# Mutations at the interface of a minibinder and a NeuD family O-acetyltransferase

The target is a bacterial sialic acid O-acetyltransferase of the NeuD family of sugar O-acyltransferases.

Target sequence: MKNLYIVGASGCGREVLNIIKDIHAIRGVQWNIVGFLDDDLQALDSIDCDYQVVGTIKDYLPQANDVLALGIASPQVKEKIVAMLKAKGAVFQSIIHPYVALGRFNTIGEGAVIYSGFGMTVNVKIGDFCTLLACGLGHDVEVGDFSTISSWCNIMGHVKIGNRVFMGGNCSAAPNAVIEDDAYVGVGSVVLRKVKAGKRAFGNPAREMEF

Starting binder sequence: SVDFRALKGLEYVHTFEEDGKEITIVQIDLSDPNSPADQAALIFRVRAPDGSVKIKLVEVTFVTVDGQRERTSSTRDLANEDELQAWLDEQEAR

The predicted pose of the binder on its target:
């Protein structure tokens, strides 16, 4: 039985703990849950949780029987942390809720975190280290590495989502829409055609935020 | 300067440079388990090289009406970081 640490003790990390608990309740115990890694050792001091922060992310040294569950949703932050931890030889475990609808002919990269309520149909390609909340992906959708798609997003057929994209809750993407690398799509937005790389979009229809 | 990393409900924070300006994007879940409405906020802070700051605050509310989820939002500009901190303090006091 491998020793599991959750990387990040904020809301996402605690939600990942809950997914792990559901896996254990439905399929039996899979991992020895050790606790959280967070650079704020006091992150859980005033928060109800069954586990504690047991070390920092920066000082973590992988042991042969360790696995890490990614508990960070911010695309740019998780990419940086994953790169640092993998350079030390850390091993990541995908955490996929047992009640998801995964469909057929789909591929999912390494280090996925997939919440209950997620569903996808057919011929979907999901990259590495994606965080997928209770959202729906239509046929032939592609999602790039380190992207995070929040709950109640409806991603229609042939949508292409790039690397390190964040989509807030309740977004829609129309068929064939393109959301390029490093884009941010704010809560409740409707993407009709395109969000350019590195841009921030919000609204129905989604428009680039002007500053 | 407001420190977003300690915020309750923080879902997204990213700071980067674009065209010589420092841009911070924040998304916060403001939902209250004692309220029927789900609420969120988006904060866009832009710091110019001269130290001046522009802040755009977007508040989003979702309510369910007859089985359908309806979205409303408002956008306003905050004059400075003191106004942003005051708004954040007001949310935390709820």
């Amino acid at each position: 039985m491998k020793n599991l640490y959750i990387v990040g003790a904020s809301g996402c990390g605690r939600e990942v703990l809950n997914i792990i608990k559901d896996i254990h309740a439905i399929r039996g115990v899979q991992w020895n849950i050790v606790g959280f890694l967070d650079d704020d050792l006091q992150a859980l001091d005033s928060i109800d949780c069954d586990y504690q922060v047991v070390g920092t992310i920066k000082d973590y040294l992988p042991q042969a029987n360790d696995v890490l569950a990614l508990g960070i949703a911010s695309p740019q932050v998780k990419e940086k942390i994953v790169a640092m931890l993998k350079a030390k030889g850390a091993v990541f475990q995908s955490i996929i809720h047992p009640y998801v609808a995964l469909g057929r002919f789909n591929t999912i990269g390494e280090g996925a975190v997939i919440y209950s309520g997620f569903g996808m149909t057919v011929n979907v390609k999901i990259g590495d280290f994606c965080t997928l909340l209770a959202c729906g992906l239509g046929h032939d959708v592609e999602v790039g590495d380190f992207s995070t798609i929040s709950s109640w997003c409806n991603i229609m057929g042939h949508v292409k989502i790039g690397n390190r994209v964040f989509m807030g809750g309740n977004c829609s993407a129309a068929p064939n829409a393109v959301i390029e690398d490093d884009a941010y799509v704010g809560v409740g937005s409707v993407v009709l055609r395109k969000v350019k790389a590195g841009k921030r979009a919000f609204g129905n229809p989604a428009r680039e935020m002007e500053f | 300067s407001v420190d977003f990393r300690a915020l309750k409900g923080l879902e997204y924070v990213h700071t980067f440079e674009e065209d010589g300006k420092e841009i911070t994007i924040v998304q916060i879940d403001l939902s209250d388990p004692n309220s029927p409405a789900d609420q969120a906020a988006l904060i866009f802070r832009v710091r110019a090289p001269d130290g001046s700051v522009k802040i755009k605050l977007v508040e989003v509310t979702f309510v369910t009406v007859d089985g359908q989820r309806e979205r409303t939002s408002s956008t306003r500009d905050l004059a400075n970081e003191d106004e942003l901190q005051a708004w954040l303090d007001e949310q935390e006091a709820r």

All structures here, and every judgement of whether a mutation strengthens, weakens or preserves binding, are computed rather than measured.

## The binder's sheet, from target F202 to Q76

Trial 1 introduces V60L into the starting design and is predicted to diminish binding sharply. V60, on binder strand 4, rests against target V187 and F202, whereas the leucine variant cannot be placed reliably on the target. Leucine is also hydrophobic but reaches farther, which suggests that space here is tight. The starting sequence remains the working design.

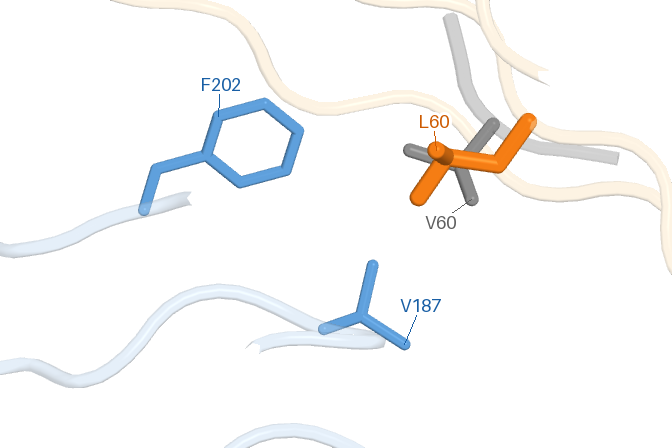
Binder mutation V60L beside target V187 and F202, with the old side chain in gray, the new one in orange and target residues in blue. Dashes in these pictures mark polar contacts in a single prediction; the discussion ignores those that don't recur across predictions.

Trial 2, F16R+Q27M, is strongly disfavored by the calculation. Beforehand, F16 on binder strand 1 lies against target R200, while Q27 on strand 2 hydrogen-bonds to target Y184 and touches V187. The variant has no dependable bound model. Arginine may be repelled by R200, and methionine lacks glutamine's hydrogen-bonding amide, but the two effects cannot be separated.

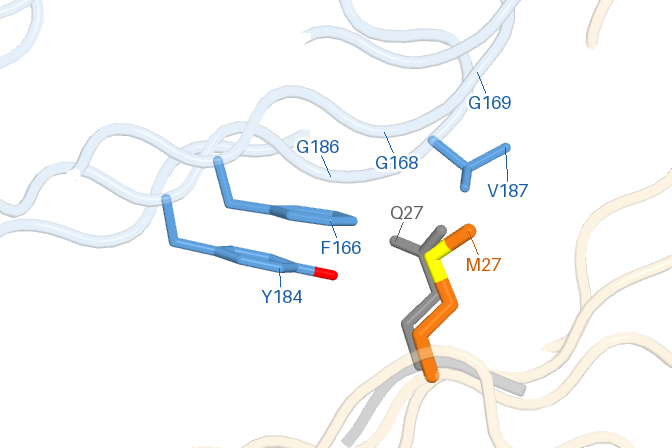
Q27M, overlaid on the earlier design's pose, near target F166, Y184 and V187.

With H14Y+S73T in trial 3, predicted affinity decreases steeply. Binder H14 on strand 1 normally meets Q76 in a target helix, and binder S73 on strand 5 meets target F202. Both replacements add bulk, so crowding at either site is plausible, but the variant's placement is too uncertain to show it.

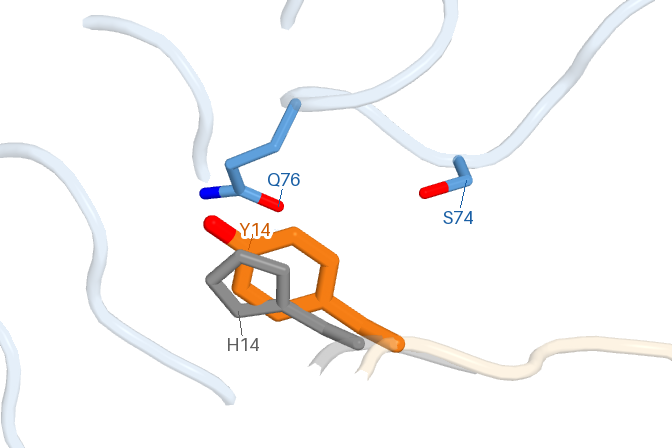
H14Y with target S74 and Q76.

Trial 4 makes L42I, which is predicted to boost binding. On binder strand 3, leucine covers target G186, V187 and F202; isoleucine keeps these contacts and also reaches Y184. Elsewhere, the backbone of binder V13 gains a hydrogen bond to target S74, while binder F44 loses touch with Y184. Isoleucine branches at its β-carbon, a shape that suits strands and may fit this patch better. L42I enters the working design.

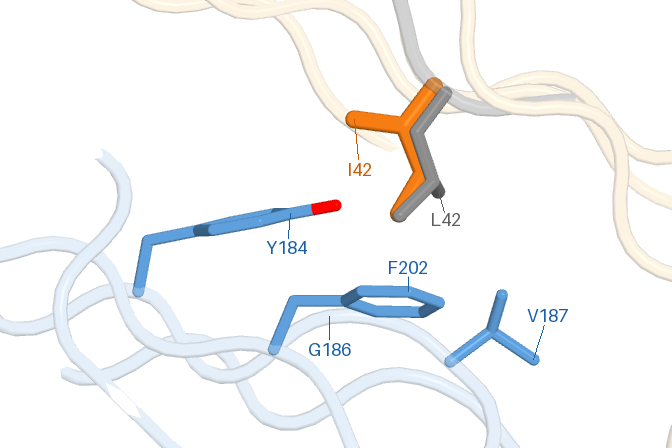
L42I among target Y184, G186, V187 and F202.

## Around the target's F166 and Y184–G188 loops

In trial 5, Q27L+F44M is predicted to destabilize the complex severely. In the working design, binder Q27 hydrogen-bonds to target Y184 and the V187 backbone while touching F166 and V187. Binder F44, on strand 3, lies against target R200, M209 and F211. No reliable pose emerges for the variant. Leucine cannot supply those hydrogen bonds, and methionine replaces a broad ring with a flexible chain, so either loss could be responsible.

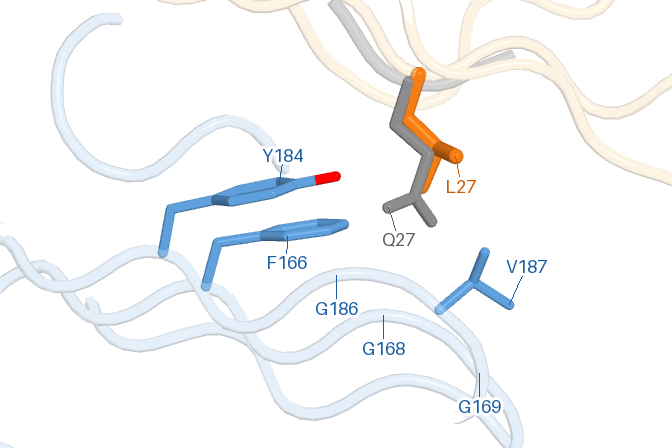
Q27L, superposed on the earlier design's pose, with target F166, Y184 and V187.

Trial 6 combines E11F+D19N, and the variant is predicted to bind far more weakly. Binder E11 on strand 1 only grazes target S74 and F166, and binder D19 sits in a loop with no lasting target contact. The mutated binder has no well-defined position, and the sparse original contacts do not explain so large an effect.

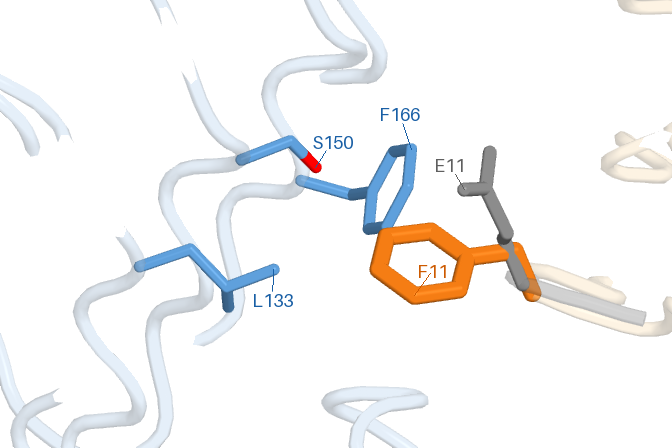
E11F near target L133, S150 and F166.

V60W, in trial 7, greatly decreases predicted affinity. A large indole replaces the valine that fits against target V187 and F202, and the bound arrangement again becomes uncertain. Together with V60L, this suggests that binder position 60 needs a compact side chain and has little room for extra hydrophobic surface.

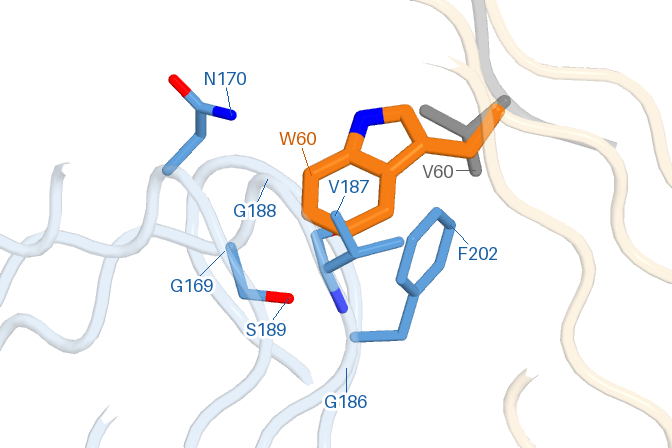
V60W, laid onto the earlier design's pose, with target N170, V187, G188 and F202.

Trial 8 introduces R71Q and is favored by the calculation. In the working design, R71 on binder strand 5 touches target G188 but lacks the hydrogen bond to its backbone seen in the starting model. Glutamine makes both the contact and the bond. Glycine leaves its backbone accessible, and a shorter, neutral side chain may engage it more readily. The working design now carries L42I+R71Q.

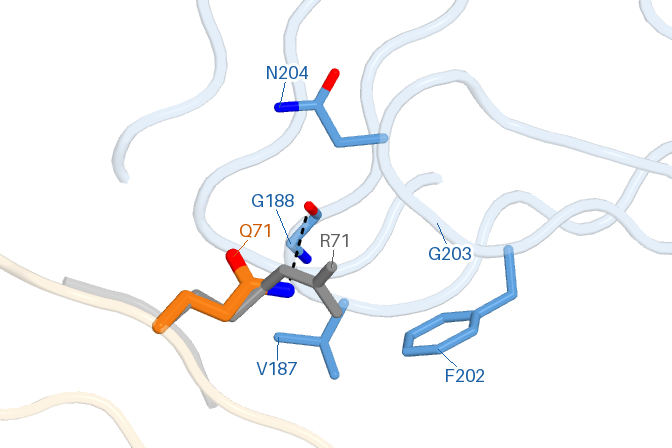
R71Q beside target V187, G188 and F202.

Trial 9, H14A+Q27E, is predicted to diminish binding and is not kept. Alanine gives up the contact that binder H14 makes with target Q76. Glutamate at binder position 27 retains the hydrogen bonds to target Y184 and the V187 backbone, along with the V187 packing, while binder F44 parts from target R200. The cost could come from the lost packing, from placing a charge against a largely nonpolar patch, or from both.

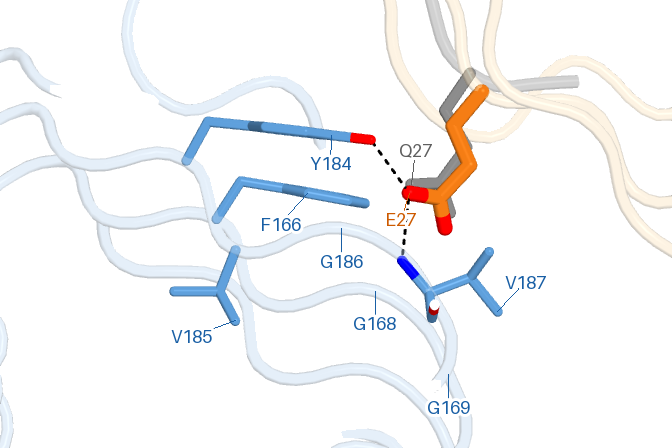
Q27E with target F166, Y184, G186 and V187.

## The target's C-terminal segment and the P75–Q76 helix

In trial 10, V13S+V58I is predicted to stabilize the complex. On binder strand 1, the backbone hydrogen bond from V13 to target S74 gives way to a glancing contact by serine. On strand 4, isoleucine keeps valine's contact with target F202. New packing also appears between binder I23 and target R200, binder F44 and target E210, and binder K54 and target F211. A closer fit along the target's C-terminal segment may outweigh the lost bond, although neither mutation can be credited alone. Both join the working design.

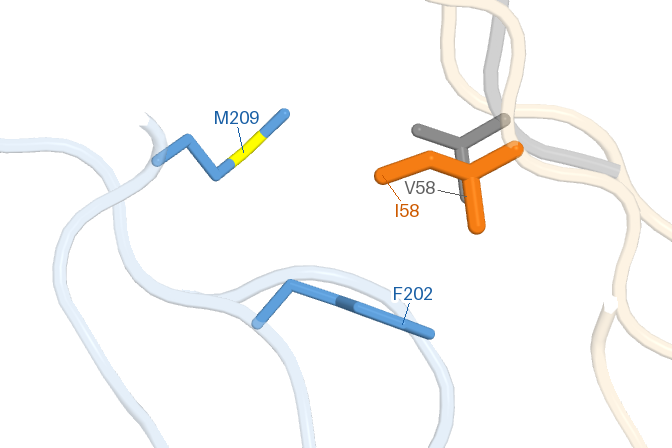
V58I next to target F202 and M209.

H14N, in trial 11, leaves predicted affinity essentially unchanged. Asparagine lies against target Q76 as histidine does, suggesting that either medium-sized polar side chain can serve at this site. The working design keeps H14.

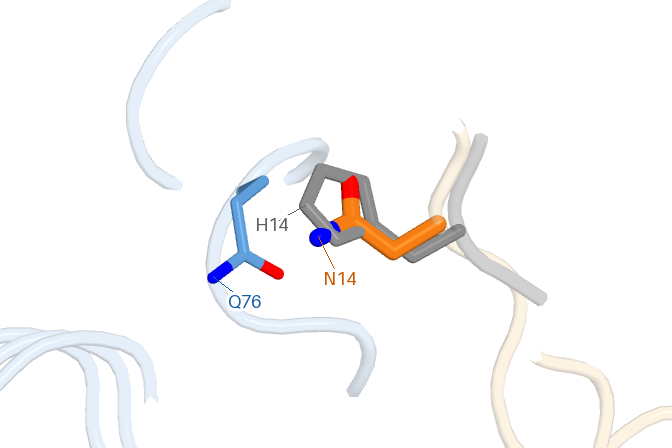
H14N opposite target Q76.

Trial 12 applies E18L+K56E, and predicted affinity falls sharply. Binder E18 on strand 1 forms salt bridges with target K199 and R200, and binder K56 on strand 4 leans on target F211. The variant finds no trustworthy docking arrangement. Leucine cannot pair with the basic residues, while glutamate shortens the side chain at 56 and reverses its charge. Either change could account for the outcome.

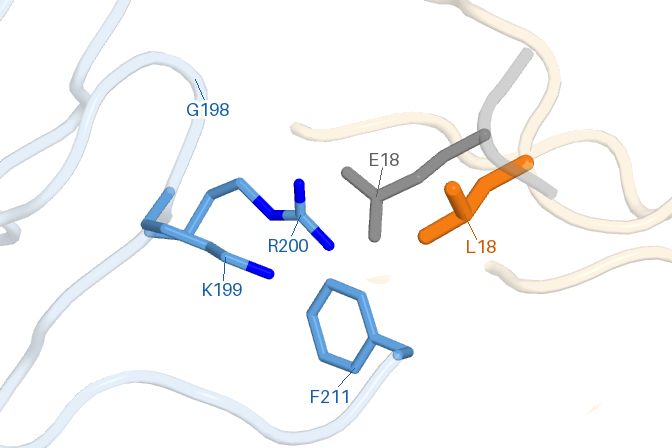
E18L near target G198, K199, R200 and F211.

In trial 13, Y12M is heavily disfavored by the calculation. The tyrosine on binder strand 1 spans target P75, F166 and Y184, linking the helix to neighboring loops. With methionine, the complex can no longer be modelled with confidence. A flat, rigid ring probably suits this proline and aromatic surface better than a narrow, flexible chain.

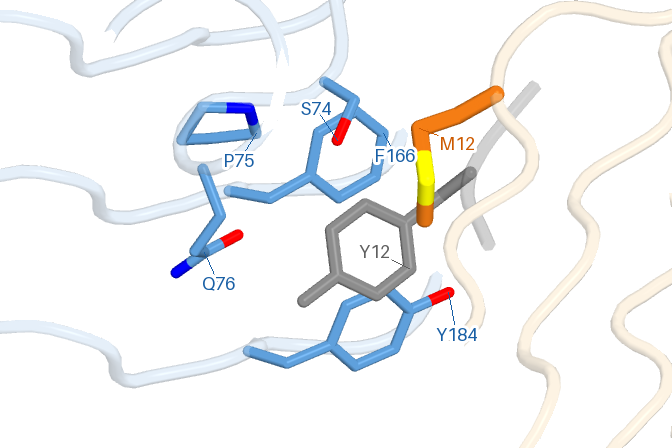
Y12M among target P75, F166 and Y184.

Trial 14, Y12M+D77E, is predicted to bind much more weakly than the working design. The ring that meets target P75, F166 and Y184 is again removed, this time alongside a change to binder D77, a strand 5 residue that just brushes target F211. The pose is once more unresolved. Y12M alone suffices for a large predicted loss, and lengthening the acidic side chain does not rescue it.

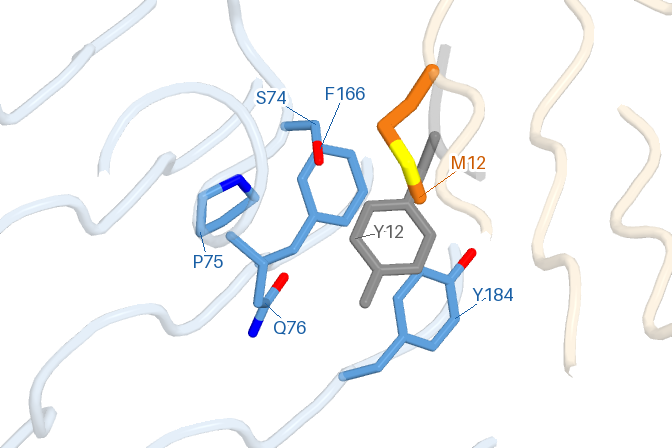
Y12M with target S74, P75, Q76, F166 and Y184.

## Contacts with the target's aromatic rings

With S73Y in trial 15, predicted affinity decreases. Tyrosine still touches target F202, as serine does, but other contacts suffer: binder E18 loses its salt bridge to target K199, and binder I23 and F44 separate from target R200 and E210, respectively. The larger ring may nudge the sheet away from the target's C-terminal segment. S73 is retained.

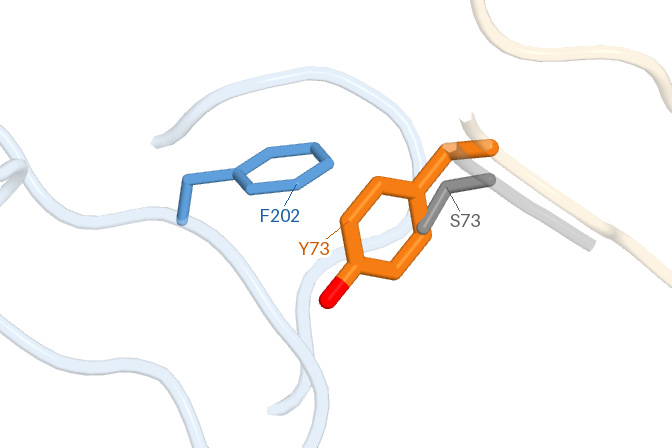
S73Y beside target F202.

Trial 16 makes V46F, which is predicted to destabilize the complex. Both side chains reach target F211 from binder strand 3, but with phenylalanine, binder I23 no longer meets target R200 and binder F44 no longer meets target E210. As with S73Y, added bulk seems to preserve the local contact at the expense of others. The working design keeps V46.

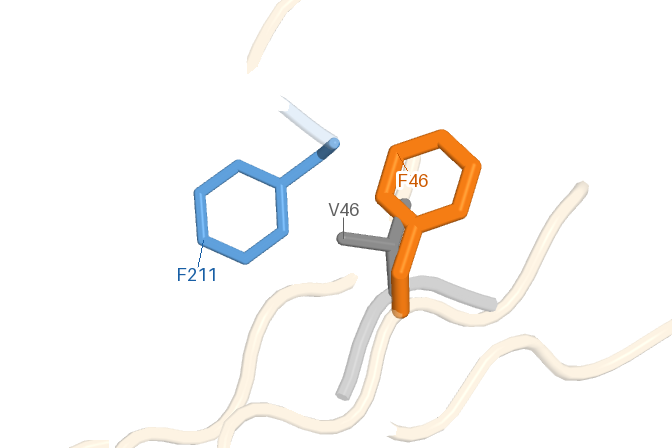
V46F beside target F211.

Y12F, in trial 17, is predicted to diminish binding and is not adopted. Phenylalanine maintains the contacts with target P75, F166 and Y184, although binder I23 loses its contact with target R200. Unlike methionine, it preserves a defined pose, which supports a role for the ring. The hydroxyl appears to matter as well, but the modelled contacts do not reveal why.

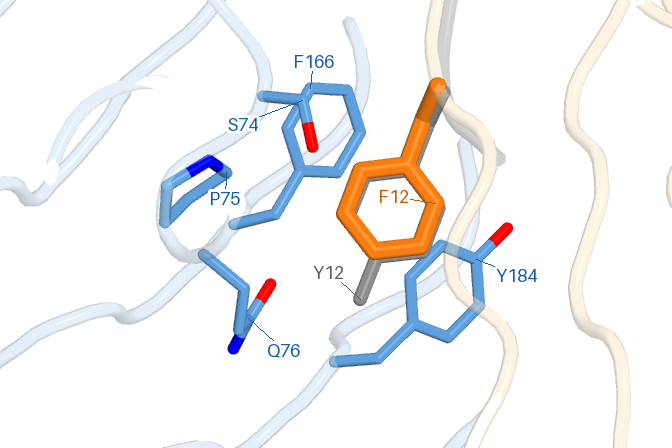
Y12F against target P75, F166 and Y184.

## What the predictions favor

The highest-ranked design carries V13S+L42I+V58I+R71Q and is predicted to bind far more tightly than the starting design, with a confidently modelled interface.

Final binder sequence: SVDFRALKGLEYSHTFEEDGKEITIVQIDLSDPNSPADQAAIIFRVRAPDGSVKIKLIEVTFVTVDGQREQTSSTRDLANEDELQAWLDEQEAR

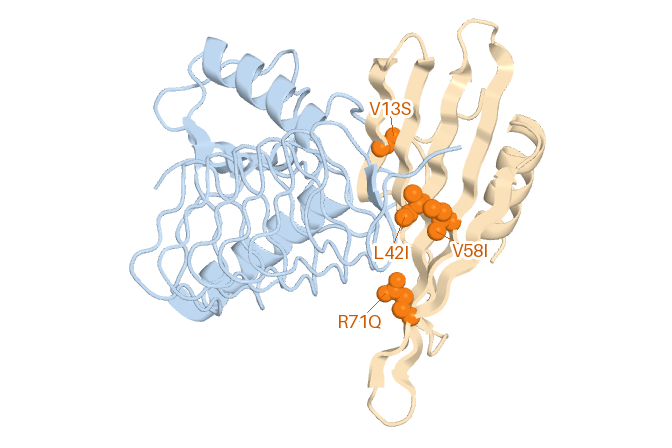
The whole final complex, with the target in pale blue, the binder in pale orange and side chains that differ from the start as orange spheres.

The predictions favor a binder sheet that presents compact, β-branched hydrophobic residues to the patch around target V187 and F202: isoleucine at binder position 42 and valine at 60. Isoleucine at 58 fits this pattern, although it is tested only together with serine at 13. Binder position 12 is best served by tyrosine against target P75, F166 and Y184, with phenylalanine poorer and methionine much poorer.

Around this center, the favored design uses neutral amides to reach the target's backbone. Binder Q27 bonds to the backbone of target V187 and to Y184, and binder Q71 to the backbone of target G188. Histidine or asparagine at binder position 14 suits target Q76. At the C-terminal segment, binder E18 pairs with target K199 and R200, while binder F44, V46 and K56 gather around target F211. The case for keeping binder E18, Q27, F44 and K56 rests on their contacts and on paired mutations, so their individual contributions remain uncertain.

The calculations disfavor larger side chains at binder position 60, aromatic rings at 46 or 73, and loss of the ring at 12. They also disfavor every tested pair that removes the amide at 27 or the acid at 18. Across these variants, matched shape and well-placed polar groups do more for predicted affinity than added bulk.